User: The target is an HTH cro/C1-type domain-containing protein: MGIAVSTESKGPAGSNSRGGPTDYQRIAKLDMENEVKPPSTVSPSVGAAIAKGRQDKKDAEGKSMSQKDLATKINEKPSVIADYEAGRAIPNVALLAKIERAIGVKLRGDPKLIGTPLPGPGSKKK

The starting design is a 76-residue minibinder: SDALENALDRRLQRRSLRNMEYYNAIWDRLDDLKERSGSGRDRALYARLMRETARHIKANYDMYHAVSARVARRAQ

The predicted pose of the binder on its target:
Amino acid sequence: MGIAVSTESKGPAGSNSRGGPTDYQRIAKLDMENEVKPPSTVSPSVGAAIAKGRQDKKDAEGKSMSQKDLATKINEKPSVIADYEAGRAIPNVALLAKIERAIGVKLRGDPKLIGTPLPGPGSKKK
Amino acid sequence: SDALENALDRRLQRRSLRNMEYYNAIWDRLDDLKERSGSGRDRALYARLMRETARHIKANYDMYHAVSARVARRAQ
């Protein structure tokens, strides 16, 4: 830590490392904005619904869809699927919609319906 | 200077999260409009706007995580 060095810099003359009025105005503006709250992530029930829906999808040989298979189908990295299933991801509704279509289960909207089969194509949303 | 850099990074994090919330709502709205549309031209318009919106969601998602990683590295 360089804390001890920083305590004895210069006094009230405002001779900080920045020094410019623009920099001070920028700092003051940031100070007026709300502090970052921890982001809401995908809920455990949605993550579990993704994992179950993915595992229930069988190929012609009866094998469950892997996280890599799902990621490939929606053009994403496998780590993204893992993060959604684990509840670590910040939600992207466009991505959730792709996952819904790929595995055929509801992942958005009424919490009571999460994990249930999607209605037929184009009949209902969320 | 670490304090200033962290303050600027927190601002970027806040902006990125607000933008994600905003664009998520727009995407859902456009999806609803597309579903209700009977015109192929209108559906194509909404689909195009949804793709553009999705790019904004991803850009802000990537920015949030890049900035968060930078803050974490600075704390080590």

Where do they meet?

Expert: Binder helices 1 and 2 cover the target's Ile90, Pro91 and Asn92 loop and the adjoining helix bearing Val93, Ala94 and Ala97. Target Glu35, Pro39 and Arg108 flank this patch. Every structure and binding outcome here is computed from a modeled interface, not measured.

User: With the start as the running best, what does Arg11Asn do?

Expert: Binder Arg11, in helix 1, has no steady target contact. The mutant is expected to be a much weaker binder. It cannot be placed reliably, and the contacts do not explain the loss.

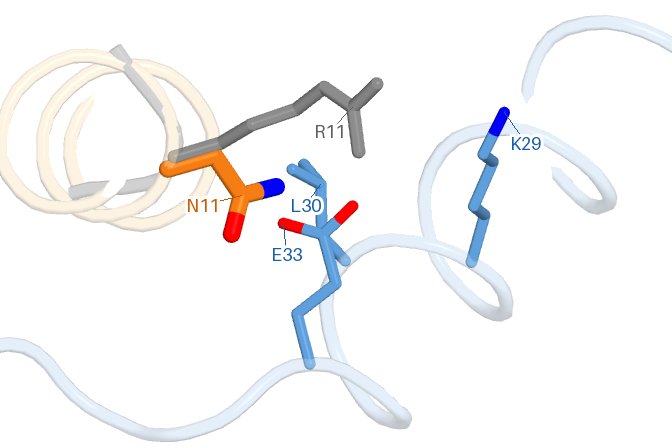
Arg11Asn overlaid on the earlier pose, with the old side chain gray, the new one orange, and target Lys29, Leu30 and Glu33 blue. Only one of the repeated predictions is pictured each time, with dashes for its possible hydrogen bonds; the text counts only contacts that most of the models share.

User: What about Asp28Tyr?

Expert: Binder Asp28, in helix 1, rests against target Val93 and forms a salt bridge with Arg108. The calculation strongly disfavors tyrosine. No clear binding arrangement emerges, plausibly because a bulky neutral ring cannot replace the charge pairing.

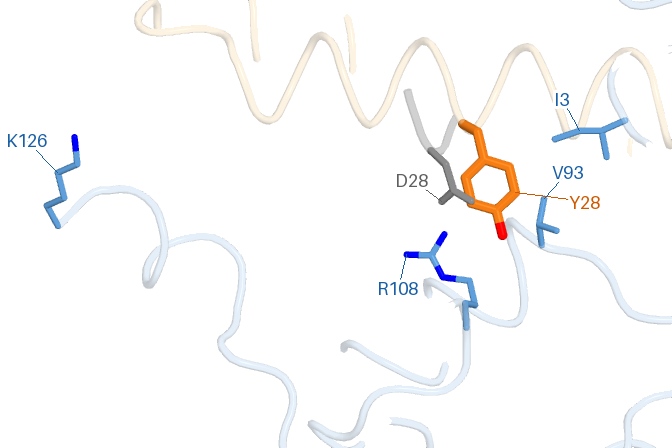
Asp28Tyr with target Val93 and Arg108.

User: And Asp31Glu?

Expert: Binder Asp31, a turn further along, only grazes target Arg108. This mutant comes out behind in the prediction. Its placement is uncertain, but since the charge is unchanged, side-chain length may matter here.

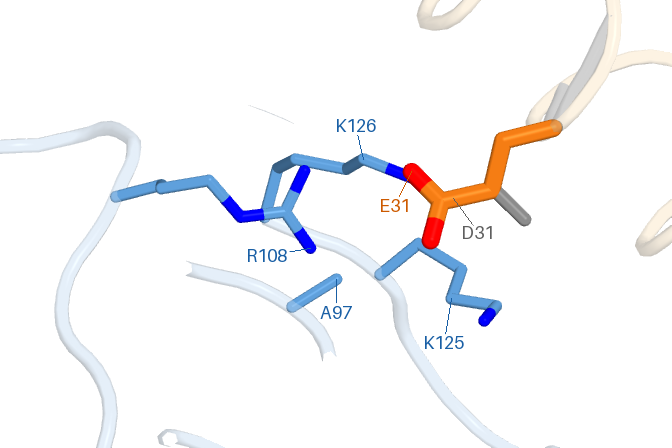
Asp31Glu overlaid on the earlier pose, with target Ala97 and Arg108.

User: How does Tyr64Ile fare?

Expert: Binder Tyr64, in helix 2, lies against target Ile90. The substitution is predicted to be damaging. The new contacts are unresolved; perhaps a shorter, branched side chain cannot cover Ile90 as the broad ring does.

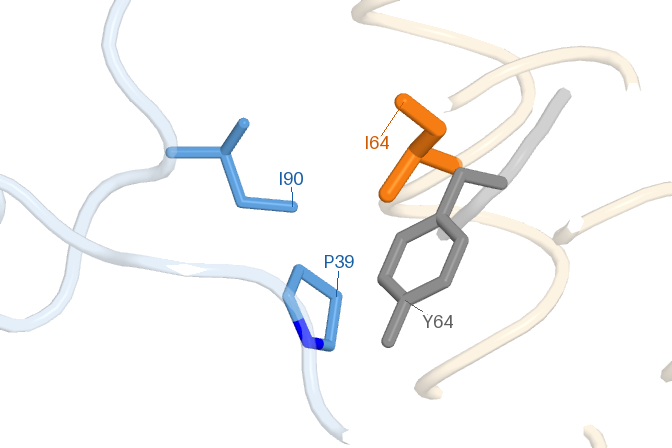
Tyr64Ile with target Pro39 and Ile90.

User: What happens with Trp27Glu?

Expert: Binder Trp27, in helix 1, covers target Val93, Ala94 and Ala97. A far weaker binder is expected, with no dependable pose. Glutamate probably sacrifices hydrophobic packing while bringing a charge to a nonpolar surface.

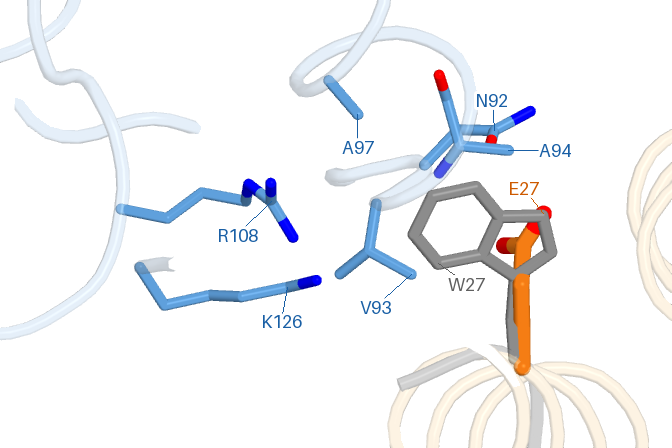
Trp27Glu overlaid on the earlier pose, with target Val93, Ala94 and Ala97.

User: And Leu17Asn?

Expert: Binder Leu17, in helix 1, nestles against target Pro39 and Ile90. The mutant falls far behind in the prediction and finds no settled position. A polar amide is likely a poor partner for these nonpolar loop residues.

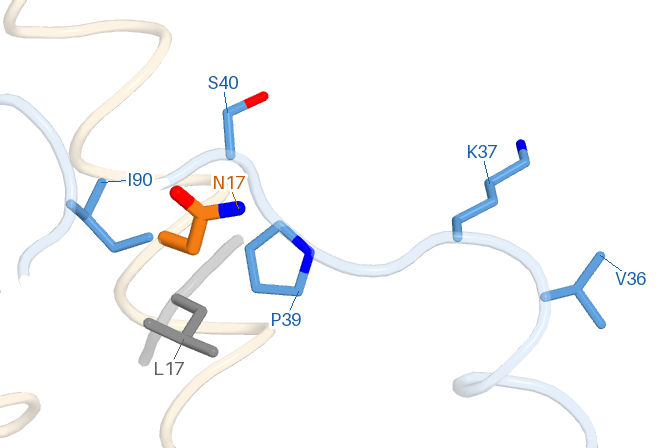
Leu17Asn with target Val36, Pro39 and Ile90.

User: What does Ala54Trp do?

Expert: Binder Ala54, in helix 2, just brushes target Ala94. Tryptophan is heavily disfavored by the calculation. The complex is poorly defined, possibly because such a large ring has no room beside the target helix.

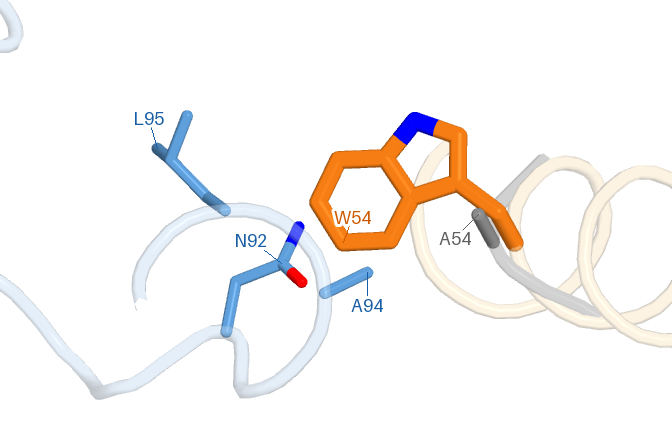
Ala54Trp overlaid on the earlier pose, with target Asn92, Ala94 and Leu95.

User: How about Asp31Trp/Tyr64Leu?

Expert: Binder Asp31 lightly contacts target Arg108, while binder Tyr64 meets target Ile90. The pair is predicted to be very damaging and yields no reliable pose. Losing the acid, losing the tyrosine ring or adding tryptophan's bulk could each contribute.

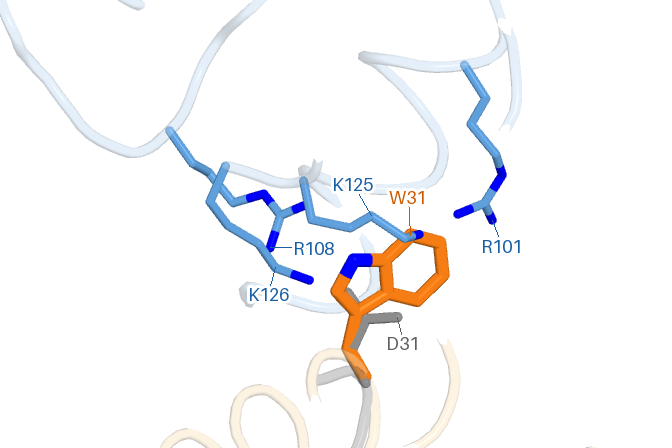
Asp31Trp overlaid on the earlier pose, with target Arg101 and Arg108.

User: And Arg14Glu/Glu35Arg?

Expert: Both sit in helix 1. Binder Arg14 leans on target Glu35, whereas the binder's own Glu35 has no consistent partner. The mutant comes out far behind in the prediction, with its contacts uncertain. The new Glu14 might repel target Glu35, but the charge reversals cannot be judged separately.

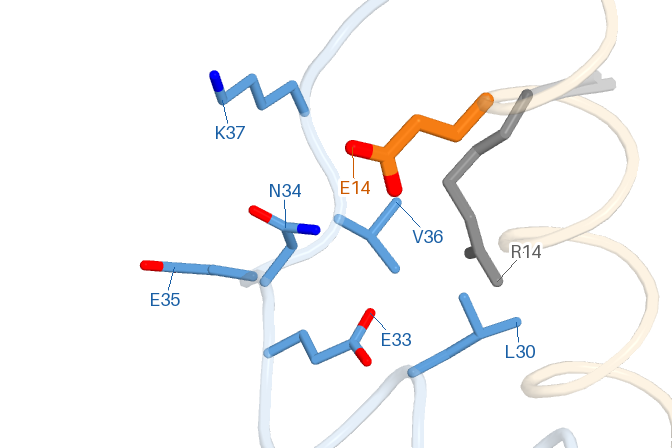
Arg14Glu with target Glu33, Glu35 and Val36.

User: What about Asp31Gln?

Expert: Binder Asp31 is just within reach of target Arg108. With glutamine, the design is expected to be a much weaker binder, and it has no trustworthy placement. Glutamate resembles glutamine in size and costs less, suggesting that negative charge matters here as well as length.

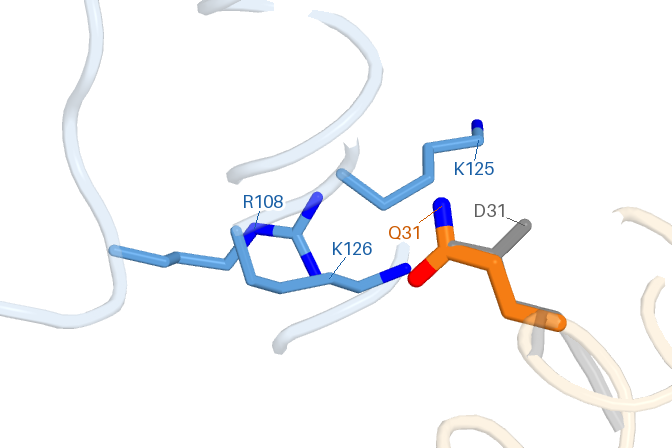
Asp31Gln overlaid on the earlier pose, with target Arg108, Lys125 and Lys126.

User: How does Asp28Glu fare?

Expert: Binder Asp28 touches target Val93 and pairs with Arg108. The calculation favors this mutant, which becomes the running best. Glu28 keeps both interactions while the pose shifts. Binder Asp31 now forms a salt bridge with target Arg108, which binder Trp27 also reaches. The extra methylene may let the helix settle more comfortably around that arginine.

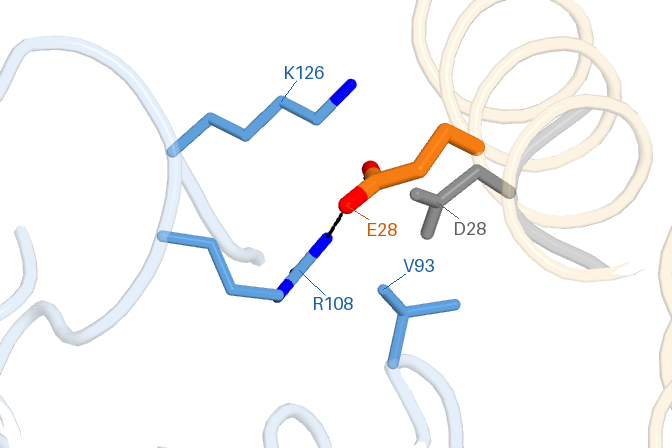
Asp28Glu with target Val93 and Arg108.

User: On that background, what does Met20Val/Trp27Val do?

Expert: Binder Met20, in helix 1, contacts target Ile90, and binder Trp27 spans target Val93, Ala94, Ala97 and Arg108. Together the substitutions are predicted to be severely damaging, leaving no clear pose. Losing the large ring would fit the Trp27Glu result, although neither valine is assessed alone.

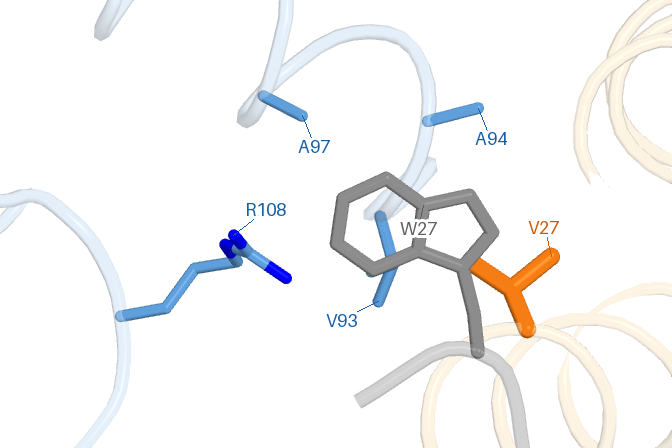
Trp27Val with target Val93, Ala94, Ala97 and Arg108.

User: And Arg18Phe?

Expert: Binder Arg18, in helix 1, makes no lasting contact with the target. The prediction puts this mutant far behind the running best. Its position is unresolved, and the contacts offer no explanation.

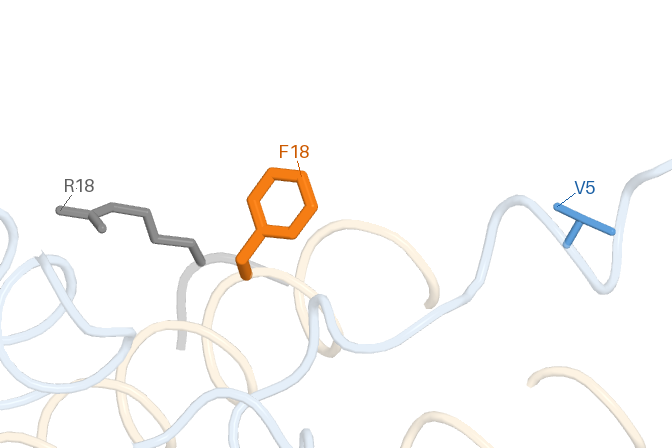
Arg18Phe with target Val5.

User: What happens with Arg15Ile/Glu28Leu?

Expert: Binder Arg15, in helix 1, has no regular partner, while Glu28 engages target Val93 and Arg108. This combination is strongly disfavored by the calculation and cannot be positioned with confidence. Leucine cannot form the salt bridge, a likely cost, though Ile15 may also contribute.

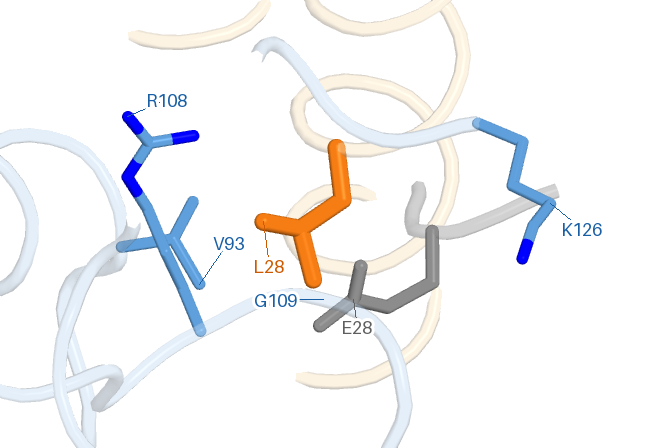
Glu28Leu with target Val93 and Arg108.

User: What does Asp31Tyr do?

Expert: In the running best, binder Asp31 forms a salt bridge with target Arg108. The mutant comes out far behind in the prediction, and its contacts cannot be established. As with glutamine, losing the negative charge is a likely cause, and the ring may be too large for a position where even glutamate is disfavored.

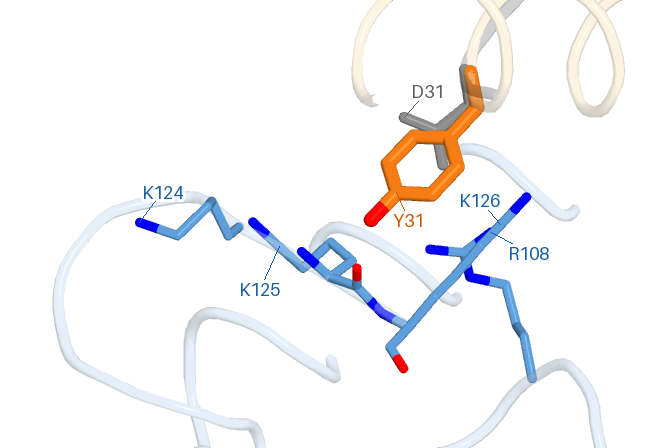
Asp31Tyr overlaid on the earlier pose, with target Arg108, Lys124, Lys125 and Lys126.

User: How about Arg15Trp/Tyr61Ile?

Expert: Binder Arg15 lacks a steady contact, and Tyr61, in helix 2, sits against target Ile90. The mutant is expected to be a stronger binder, so both substitutions join Glu28 in the running best. Trp15 also lacks a steady contact, but Ile61 meets target Ile90 and Asn92, and binder Gln13 gains contact with target Val36. Isoleucine may fit the loop more snugly, though the gain belongs to the pair.

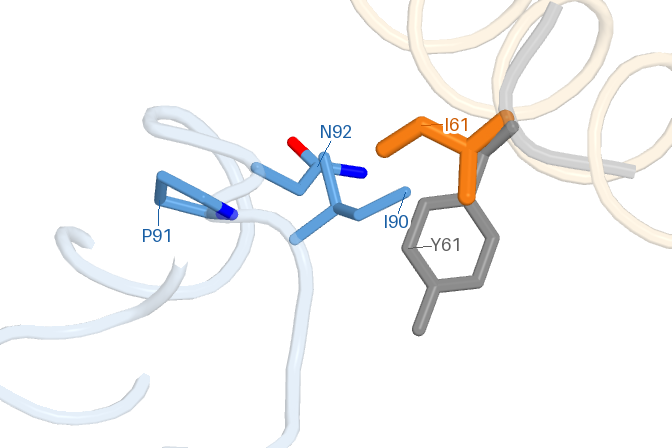
Tyr61Ile with target Ile90, Pro91 and Asn92.

User: And Met20Thr?

Expert: Binder Met20 rests against target Ile90. Threonine is predicted to be advantageous and is kept in the running best. Thr20 only skims target Ile90 and Pro91. Elsewhere in helix 1, binder Arg11 gains a salt bridge with target Asp31, while binder Arg10 loses its bridge and Ala7 its contact with that residue, and binder Leu4 leaves target Ile27. The smaller side chain may let the helix sit differently, but the contacts do not clearly explain the gain.

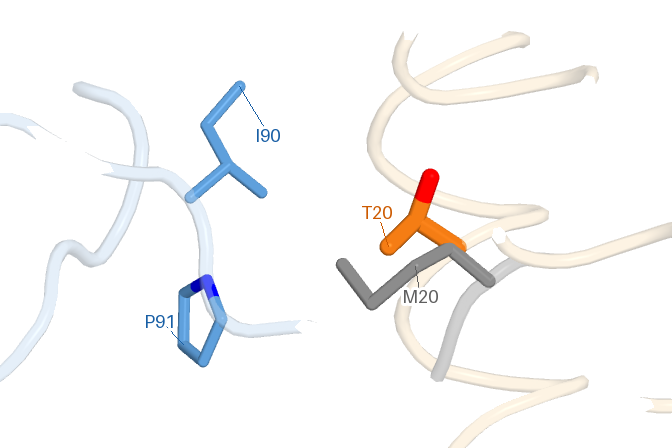
Met20Thr with target Ile90 and Pro91.

User: Which design is best overall?

Expert: The one carrying Arg15Trp/Met20Thr/Asp28Glu/Tyr61Ile: SDALENALDRRLQRWSLRNTEYYNAIWERLDDLKERSGSGRDRALYARLMRETARHIKANIDMYHAVSARVARRAQ

It is expected to be a much stronger binder than the start, and its interface is modeled with confidence.

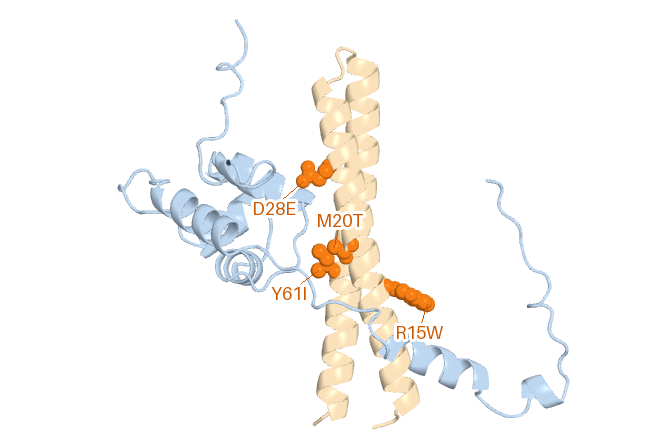
The whole final complex, with the target pale blue, the binder pale orange, and the side chains that differ from the start as orange spheres.

User: What does this target want from a binder?

Expert: The predictions favor a nonpolar center with charge pairs at either end. In the center, binder Trp27 lays a large ring over target Val93, Ala94 and Ala97, while binder Leu17, Ile61 and the aromatic Tyr64 gather around target Ile90. Binder Ile57 and Ile61 meet target Asn92, and binder Asn24 hydrogen-bonds to the backbone of target Pro91 and Val93, though no mutant probes positions 24 or 57. At binder position 20, the smaller threonine is preferred to methionine.

At one end, target Arg108 pairs with two binder acids, with glutamate favored at 28 and aspartate at 31. At the other, binder Arg11 and Arg14 pair with the target's own Asp31.

The calculation disfavors neutralizing either binder acid, putting a polar side chain at 17 or 27, adding bulk at 54, or trading the ring at 64 for a branched chain. It also disfavors Arg11Asn and Arg18Phe, so a binder residue without a steady contact is not necessarily free to change.